Mutating a minibinder against a UPF0033 domain-containing protein

The target is a UPF0033 domain-containing protein from Candidatus Portnoybacteria.

Target sequence: MDPEIIKLNLEGEICPYTLITAIKKSEEIEKDLRAGKKILEILVDHPPVVDNFPTEFQSRGYQVEVKKLGPAKWQVIIKK

Starting binder sequence: SPMSVEEIIEELEEQVEVLEKRGEPRAEKIAKLALEYVKELKENGASKEEIYEIYKKFVRLIVKFVLENN

Modelled complex:
């Protein structure tokens, strides 16, 4: 079964609130994330999040992918 | 390192402003200390990589304090 994709748009946000918002969302759906029922896809345009998100979410036991979508646009994928 | 020292300083200045605006005095104080510490490390010739690792630790601490107060 394919996991449900939960999208979170954080364009225009800066650190630390990019991380805080993403952490709160991941905690809201944590049961389904850890069960592989959901994937969290985050859109960001603030360059420091590119390394801050892997650091934070990998420490929480998630797989983290970062895809560059354009000159100042990244997609961060968080999953079990 | 994905950030220059100058970019780290600008980022910390922005974090101080947003934390003040959002009423997070404990986290704001930490961000101000981080800003001063990074400036001192720069003046004392610390490498970009050393400064970036310290910056990342401060960001995690700032996030922790905001989350614990809310």
């Amino acid at each position: 079964m394919d996991p449900e994709i939960i999208k979170l748009n954080l364009e225009g946000e800066i650190c630390p609130y990019t991380l805080i918002t993403a952490i709160k969302k991941s905690e809201e759906i944590e049961k389904d994330l850890r069960a592989g029922k959901k994937i969290l896809e985050i859109l960001v345009d603030h360059p420091p999040v590119v390394d801050n998100f892997p650091t934070e979410f990998q420490s929480r036991g998630y797989q983290v992918e970062v895809k560059k979508l354009g000159p100042a646009k990244w997609q961060v994928i968080i999953k079990k | 390192s994905p950030m220059s020292v100058e970019e780290i300083i600008e980022e910390l200045e922005e974090q101080v402003e947003v934390l003040e605006k959002r009423g997070e005095p404990r986290a704001e104080k930490i961000a101000k200390l981080a800003l001063e510490y990074v400036k001192e490390l720069k003046e004392n010739g610390a490498s970009k990589e050393e400064i970036y690792e310290i910056y990342k630790k401060f960001v995690r601490l700032i996030v922790k304090f905001v989350l614990e107060n809310n």

Every structure and outcome here is a computer prediction, with no laboratory measurement behind it.

Trial 1. Problem: Binder Val18, in helix 1, rests against target Ile14 and Tyr17. Which way does predicted affinity move with V18L? Solution: It stays about level, so valine remains. Leucine meets the same partners, suggesting that extra hydrophobic bulk adds little. Elsewhere, binder Arg22 loses its salt bridge to target Glu13.

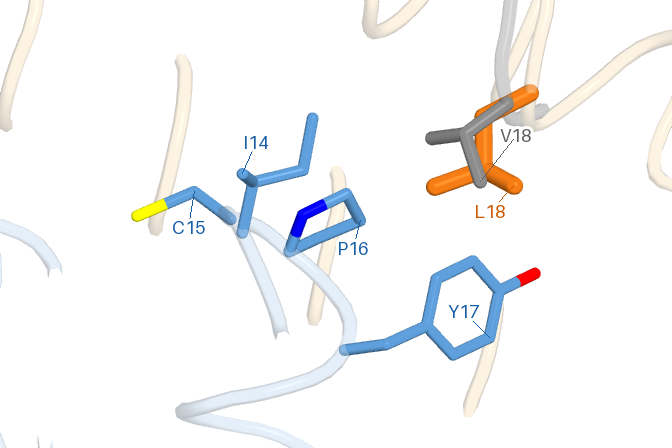
V18L, with the old side chain gray, the new one orange, and target Ile14, Cys15, Pro16 and Tyr17 blue. These views use one predicted model apiece and draw its polar contacts as dashes; the discussion ignores those that don't recur across predictions.

Trial 2. Problem: Binder Pro2, in the opening loop, touches target Asp51, while Gln15 in helix 1 lies against target Cys15 and Pro16. Is P2N with Q15A a predicted gain or loss for binding? Solution: Seemingly a wash, and neither is kept. Asparagine finds no stable contact, and the short alanine only grazes glutamine's partners. The contacts do not explain why this costs so little.

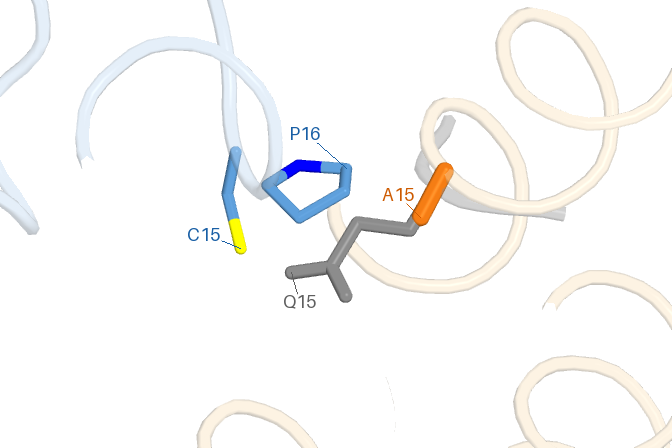
Q15A beside target Cys15 and Pro16.

Trial 3. Problem: Binder Leu19 in helix 1 contacts target Pro16 and Tyr17, and Val66 in helix 3 contacts target Ile20. How do L19I and V66I together affect the bound state? Solution: The modelled bound state is stabilised, and both enter the working design. Binder Ile19 retains only target Pro16, while Ile66 spans target Pro16, Tyr17 and Ile20. Better coverage of this hydrophobic patch may help, though neither mutation can be credited alone.

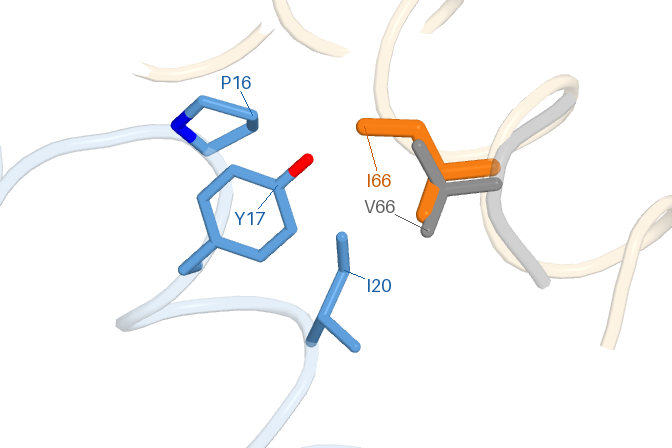
V66I beside target Pro16, Tyr17 and Ile20.

Trial 4. Problem: Binder Ile19 touches target Pro16, and Leu67 in helix 3 meets target Ile20, Ile23 and Lys24. Does I19M with L67N give better predicted affinity than the working design has? Solution: No, far poorer, and both are dropped. The binder cannot be placed reliably. Putting polar asparagine against hydrophobic side chains is a plausible cause, but methionine may contribute.

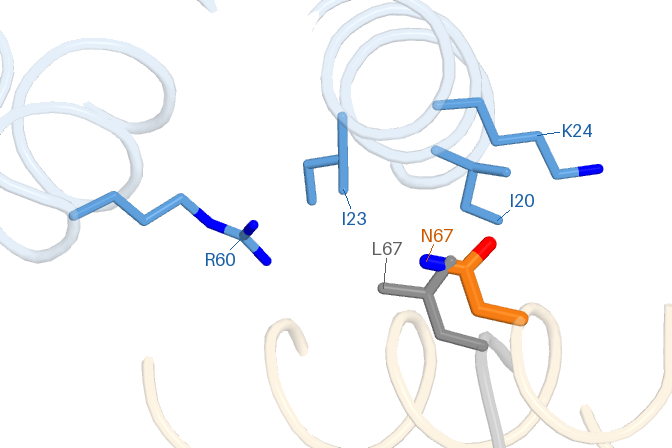
L67N with target Ile20, Ile23, Lys24 and Arg60.

Trial 5. Problem: Binder Glu11 in helix 1 hydrogen-bonds to target His46 and touches Pro48, while binder Lys56 in helix 3 skims target Asn52 and Thr55. Do E11S and K56H push predicted affinity up or down? Solution: Up, and both are kept. Serine only brushes target Pro48, but histidine settles against Asn52 and Thr55. Binder Glu14 takes over the bond to target His46, and binder Met3 gains a backbone hydrogen bond to target Asp51. The gain may reflect this rearrangement, despite some lost hydrophobic contact along helix 3.

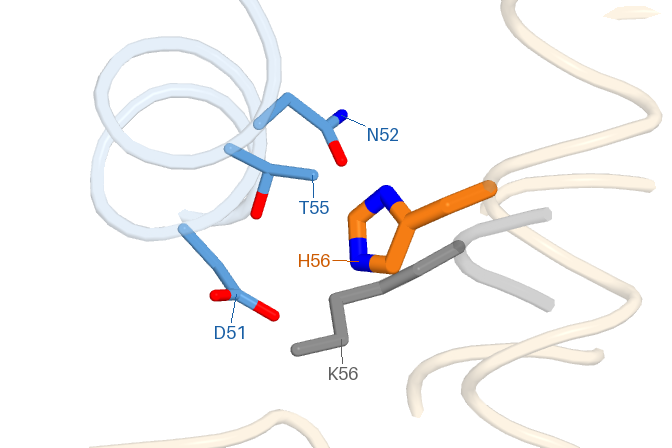
K56H beside target Asp51, Asn52 and Thr55.

Trial 6. Problem: Binder Val18 still lies against target Ile14 and Tyr17. Is the V18E variant expected to bind worse? Solution: No, about equally, and valine stays. Glutamate reaches the same residues, its carbon stem probably standing in for valine.

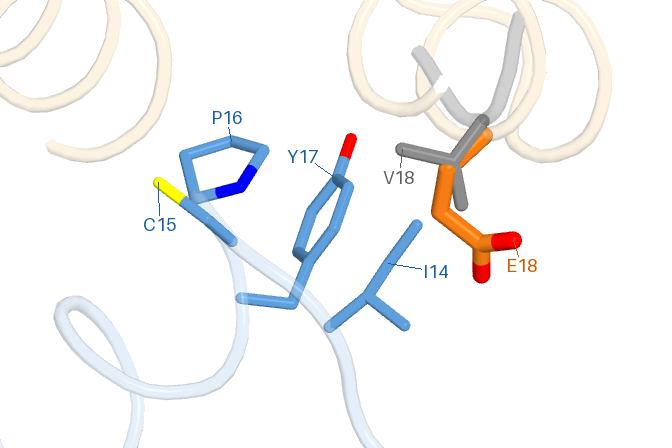
V18E beside target Ile14, Cys15, Pro16 and Tyr17.

Trial 7. Problem: Binder Arg22 in helix 1 forms a salt bridge with target Glu13 and leans on Tyr17. Where does R22Y move predicted affinity? Solution: Downward, so arginine stays. Tyrosine preserves contact with target Tyr17 but offers no positive charge to Glu13, which may account for the loss.

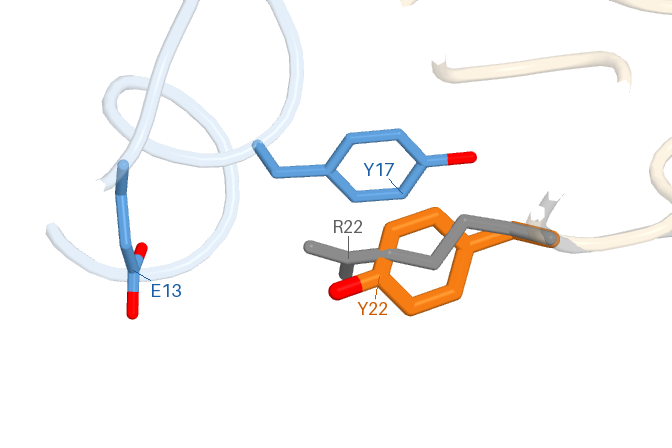
R22Y beside target Glu13 and Tyr17.

Trial 8. Problem: In binder helix 3, Tyr55 hydrogen-bonds to target Asn52, and Ile66 covers target Tyr17 and Ile20. Is Y55N with I66M a gain or a loss? Solution: Seemingly a large loss in predicted binding, and neither is kept. Methionine holds isoleucine's partners and adds target Pro16. Binder Asn55 makes no lasting contact, and His56 slips off target Asn52. Losing tyrosine's reach is a likely cause, though the pair leaves this unproven.

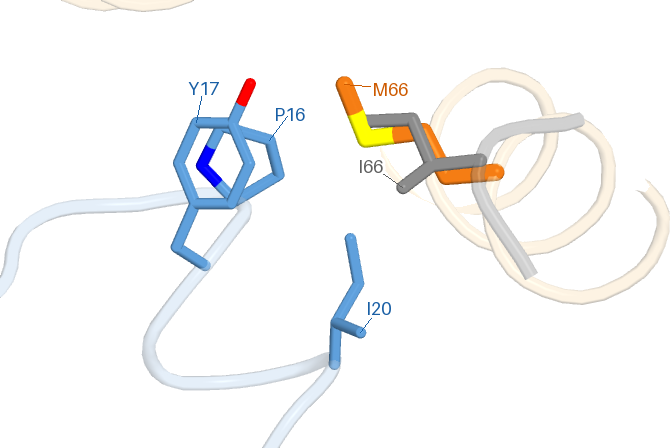
I66M beside target Pro16, Tyr17 and Ile20.

Trial 9. Problem: Binder Glu14 in helix 1 hydrogen-bonds to target His46. How would you characterise the impact of E14F on the bound state? Solution: It is predicted to be strongly destabilised, so glutamate stays. Phenylalanine lies against target Ile14 instead, and that hydrophobic contact apparently cannot replace the polar one.

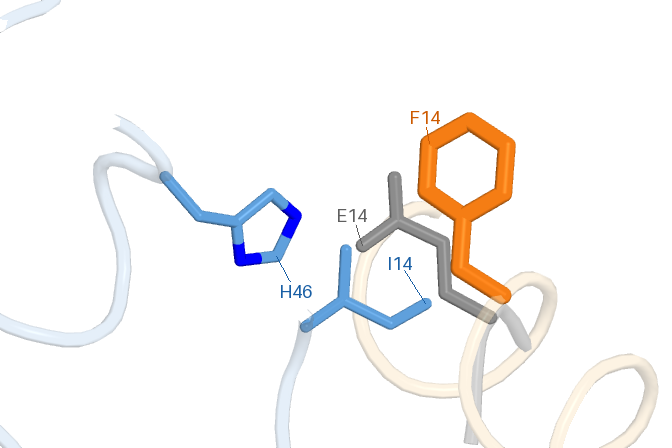
E14F with target Ile14 and His46.

Trial 10. Problem: Binder Tyr55 hydrogen-bonds to target Asn52. Does Y55L improve on the working design's predicted affinity? Solution: No, it is far poorer, and tyrosine stays. Leucine merely grazes target Val50. Binder Met3 loses its backbone bond to target Asp51, although some new packing appears elsewhere. This single mutation suggests that tyrosine's ring, hydroxyl or both matter greatly.

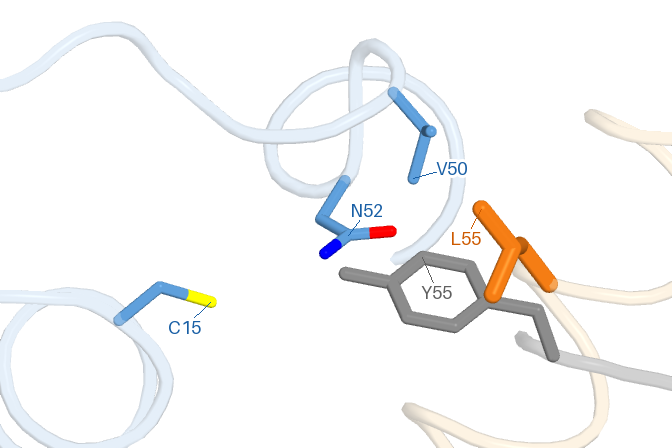
Y55L with target Cys15, Val50 and Asn52.

Trial 11. Problem: Binder Arg22 engages target Glu13 and Tyr17, and Tyr52 in helix 3 touches and hydrogen-bonds to target Asp51. Do R22I and Y52R push predicted affinity up or down? Solution: Far down, and both are discarded. No trustworthy arrangement of the complex emerges, so new contacts are unknown. Disturbing two polar anchors at once may be responsible, even though arginine could in principle pair with aspartate.

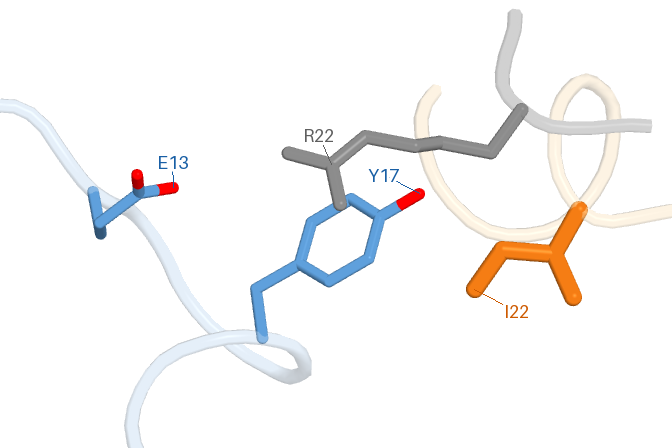
R22I with target Glu13 and Tyr17.

Trial 12. Problem: Binder Ser11 brushes target Pro48, while binder Arg60 in helix 3 forms a salt bridge with target Glu56 and a hydrogen bond with Ser59. Is S11Q with R60E expected to bind worse? Solution: Yes, far worse, and neither is kept. Glutamine bonds to target His46 and touches Pro48, but glutamate scarcely reaches target Thr55 and Glu56. Binder Tyr55 also loses its bond to target Asn52. Replacing charge attraction with repulsion is the likeliest explanation.

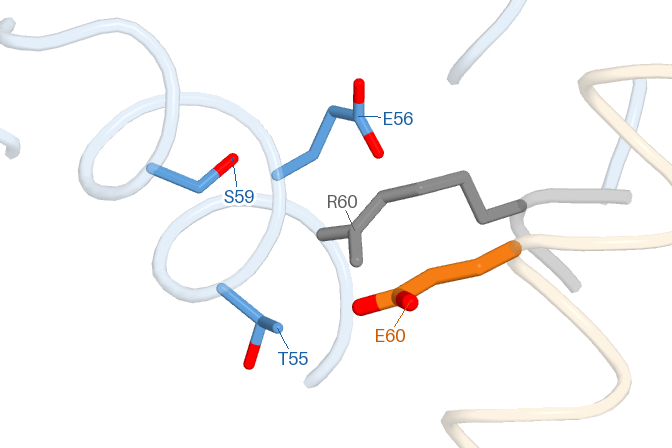
R60E beside target Thr55, Glu56 and Ser59.

Trial 13. Problem: Binder Pro2 now only skims target Asp51. Which direction does predicted affinity take with P2N alone? Solution: Upward, and it joins the working design. Binder Asn2 makes a backbone hydrogen bond to target Asp51, replacing that of binder Met3. Binder Ser1 also bonds to that aspartate, and binder Tyr52 to its backbone and to target Thr55. Proline is rigid and lacks a backbone amide hydrogen, so removing it may let the loop bond more effectively.

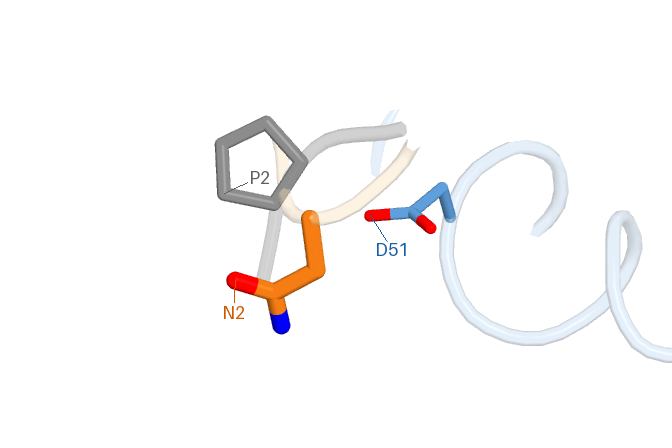
P2N beside target Asp51.

Trial 14. Problem: Binder Ile19 now rests on target Pro16 and Tyr17, while Asn70 in the closing loop has no regular partner. Is I19T with N70Q a predicted gain or loss for binding? Solution: Seemingly a gain, and both are kept. Threonine only brushes target Tyr17, while glutamine hydrogen-bonds to target Lys24. Glutamine's longer reach may explain the gain, but neither mutation is tested alone.

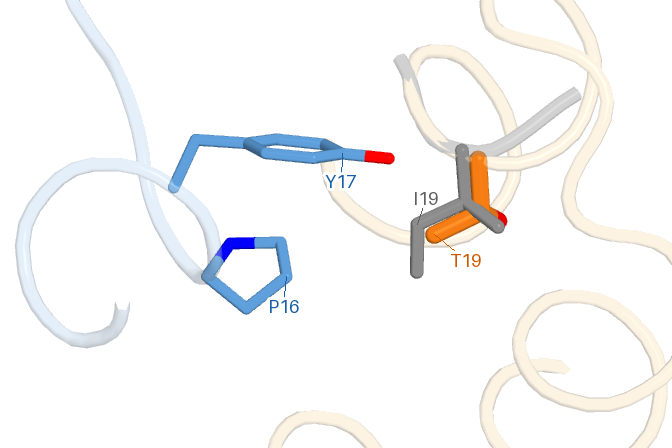
I19T beside target Pro16 and Tyr17.

Trial 15. Problem: Binder Gln15 contacts target Cys15 and Pro16, and binder Val18 contacts target Ile14 and Tyr17. What do Q15A and V18R do to the bound state? Solution: The modelled bound state is destabilised, and both are dropped. Arginine keeps valine's partners and adds a salt bridge to target Glu13, while alanine hardly reaches the target. Lost packing, or a second positive charge near binder Arg22, could outweigh the new bridge.

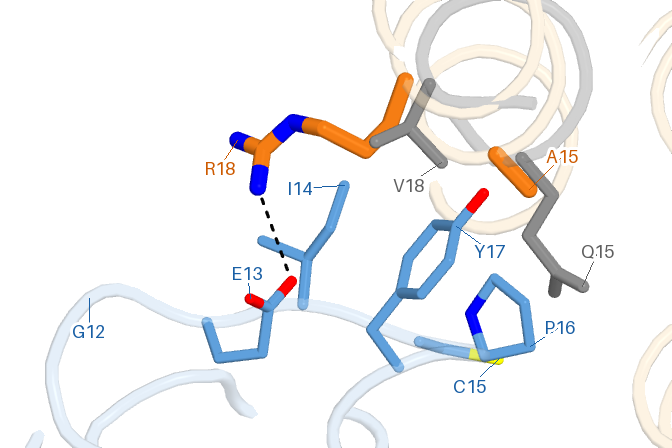
V18R and Q15A with target Gly12, Glu13, Ile14, Cys15, Pro16 and Tyr17.

Trial 16. Problem: Binder Val18 touches target Ile14 and Tyr17, and Val59 in helix 3 touches target Cys15. Does V18R with V59M give better predicted affinity than the working design has? Solution: No, poorer, and both valines stay. Arginine again bridges to target Glu13, and methionine extends beyond target Cys15 to Leu19 and Asn52. These added contacts do not explain the loss. V18R is suspect because both pairs containing it lose ground, but it is never isolated.

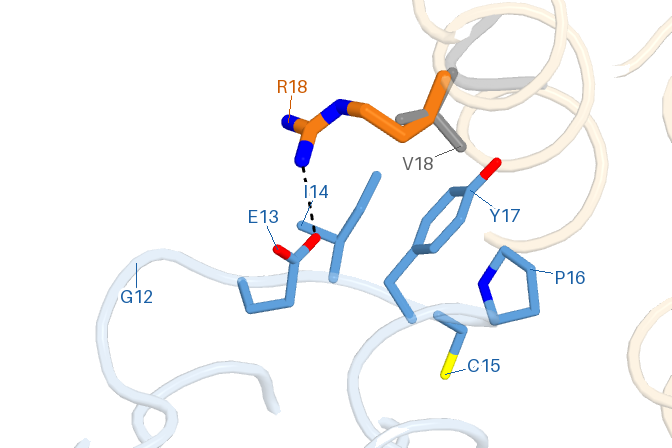
V18R with target Gly12, Glu13, Ile14, Cys15, Pro16 and Tyr17.

The best design is the working design from trial 14, which carries P2N, E11S, L19T, K56H, V66I and N70Q. It is predicted to bind far better than the start, with a confidently modelled interface.

Final binder sequence: SNMSVEEIIESLEEQVEVTEKRGEPRAEKIAKLALEYVKELKENGASKEEIYEIYHKFVRLIVKFILENQ

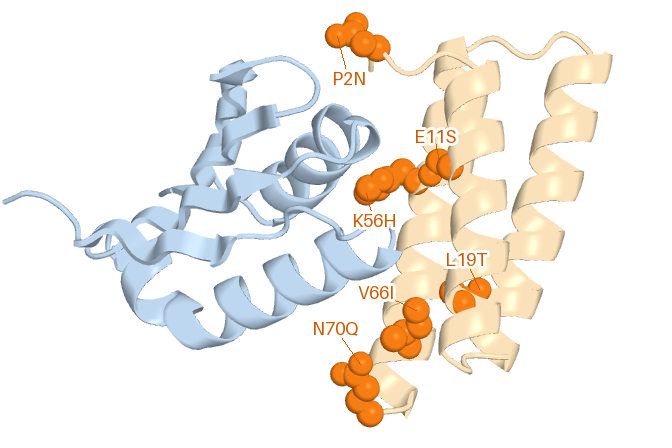
The final complex, with the target pale blue, the binder pale orange, and side chains that differ from the start as orange spheres.

Against this target, the predictions favor hydrophobic packing surrounded by matched polar partners. Binder Val59, Ile62, Val63, Ile66 and Leu67 supply aliphatic side chains for target Cys15, Pro16, Tyr17, Leu19 and Ile20, with support from binder Gln15 and Val18. Binder position 18 also tolerates leucine or glutamate, and position 19 accepts threonine, at least alongside N70Q.

Around this patch, the favored binder has Glu14 to hydrogen-bond with target His46, Tyr55 to reach target Asn52, and positive Arg22 and Arg60 for target Glu13 and Glu56. A proline-free opening loop and binder Tyr52 hold target Asp51, binder His56 lies against target Asn52 and Thr55, and binder Gln70 reaches target Lys24.

The predictions disfavor trading polar anchors for hydrophobic side chains, especially at binder positions 14 and 55. Paired mutations also caution, less conclusively, against an acid at 60, a small polar residue at 67, and arginine at 18 or 52. Extra contacts alone do not ensure better predicted binding.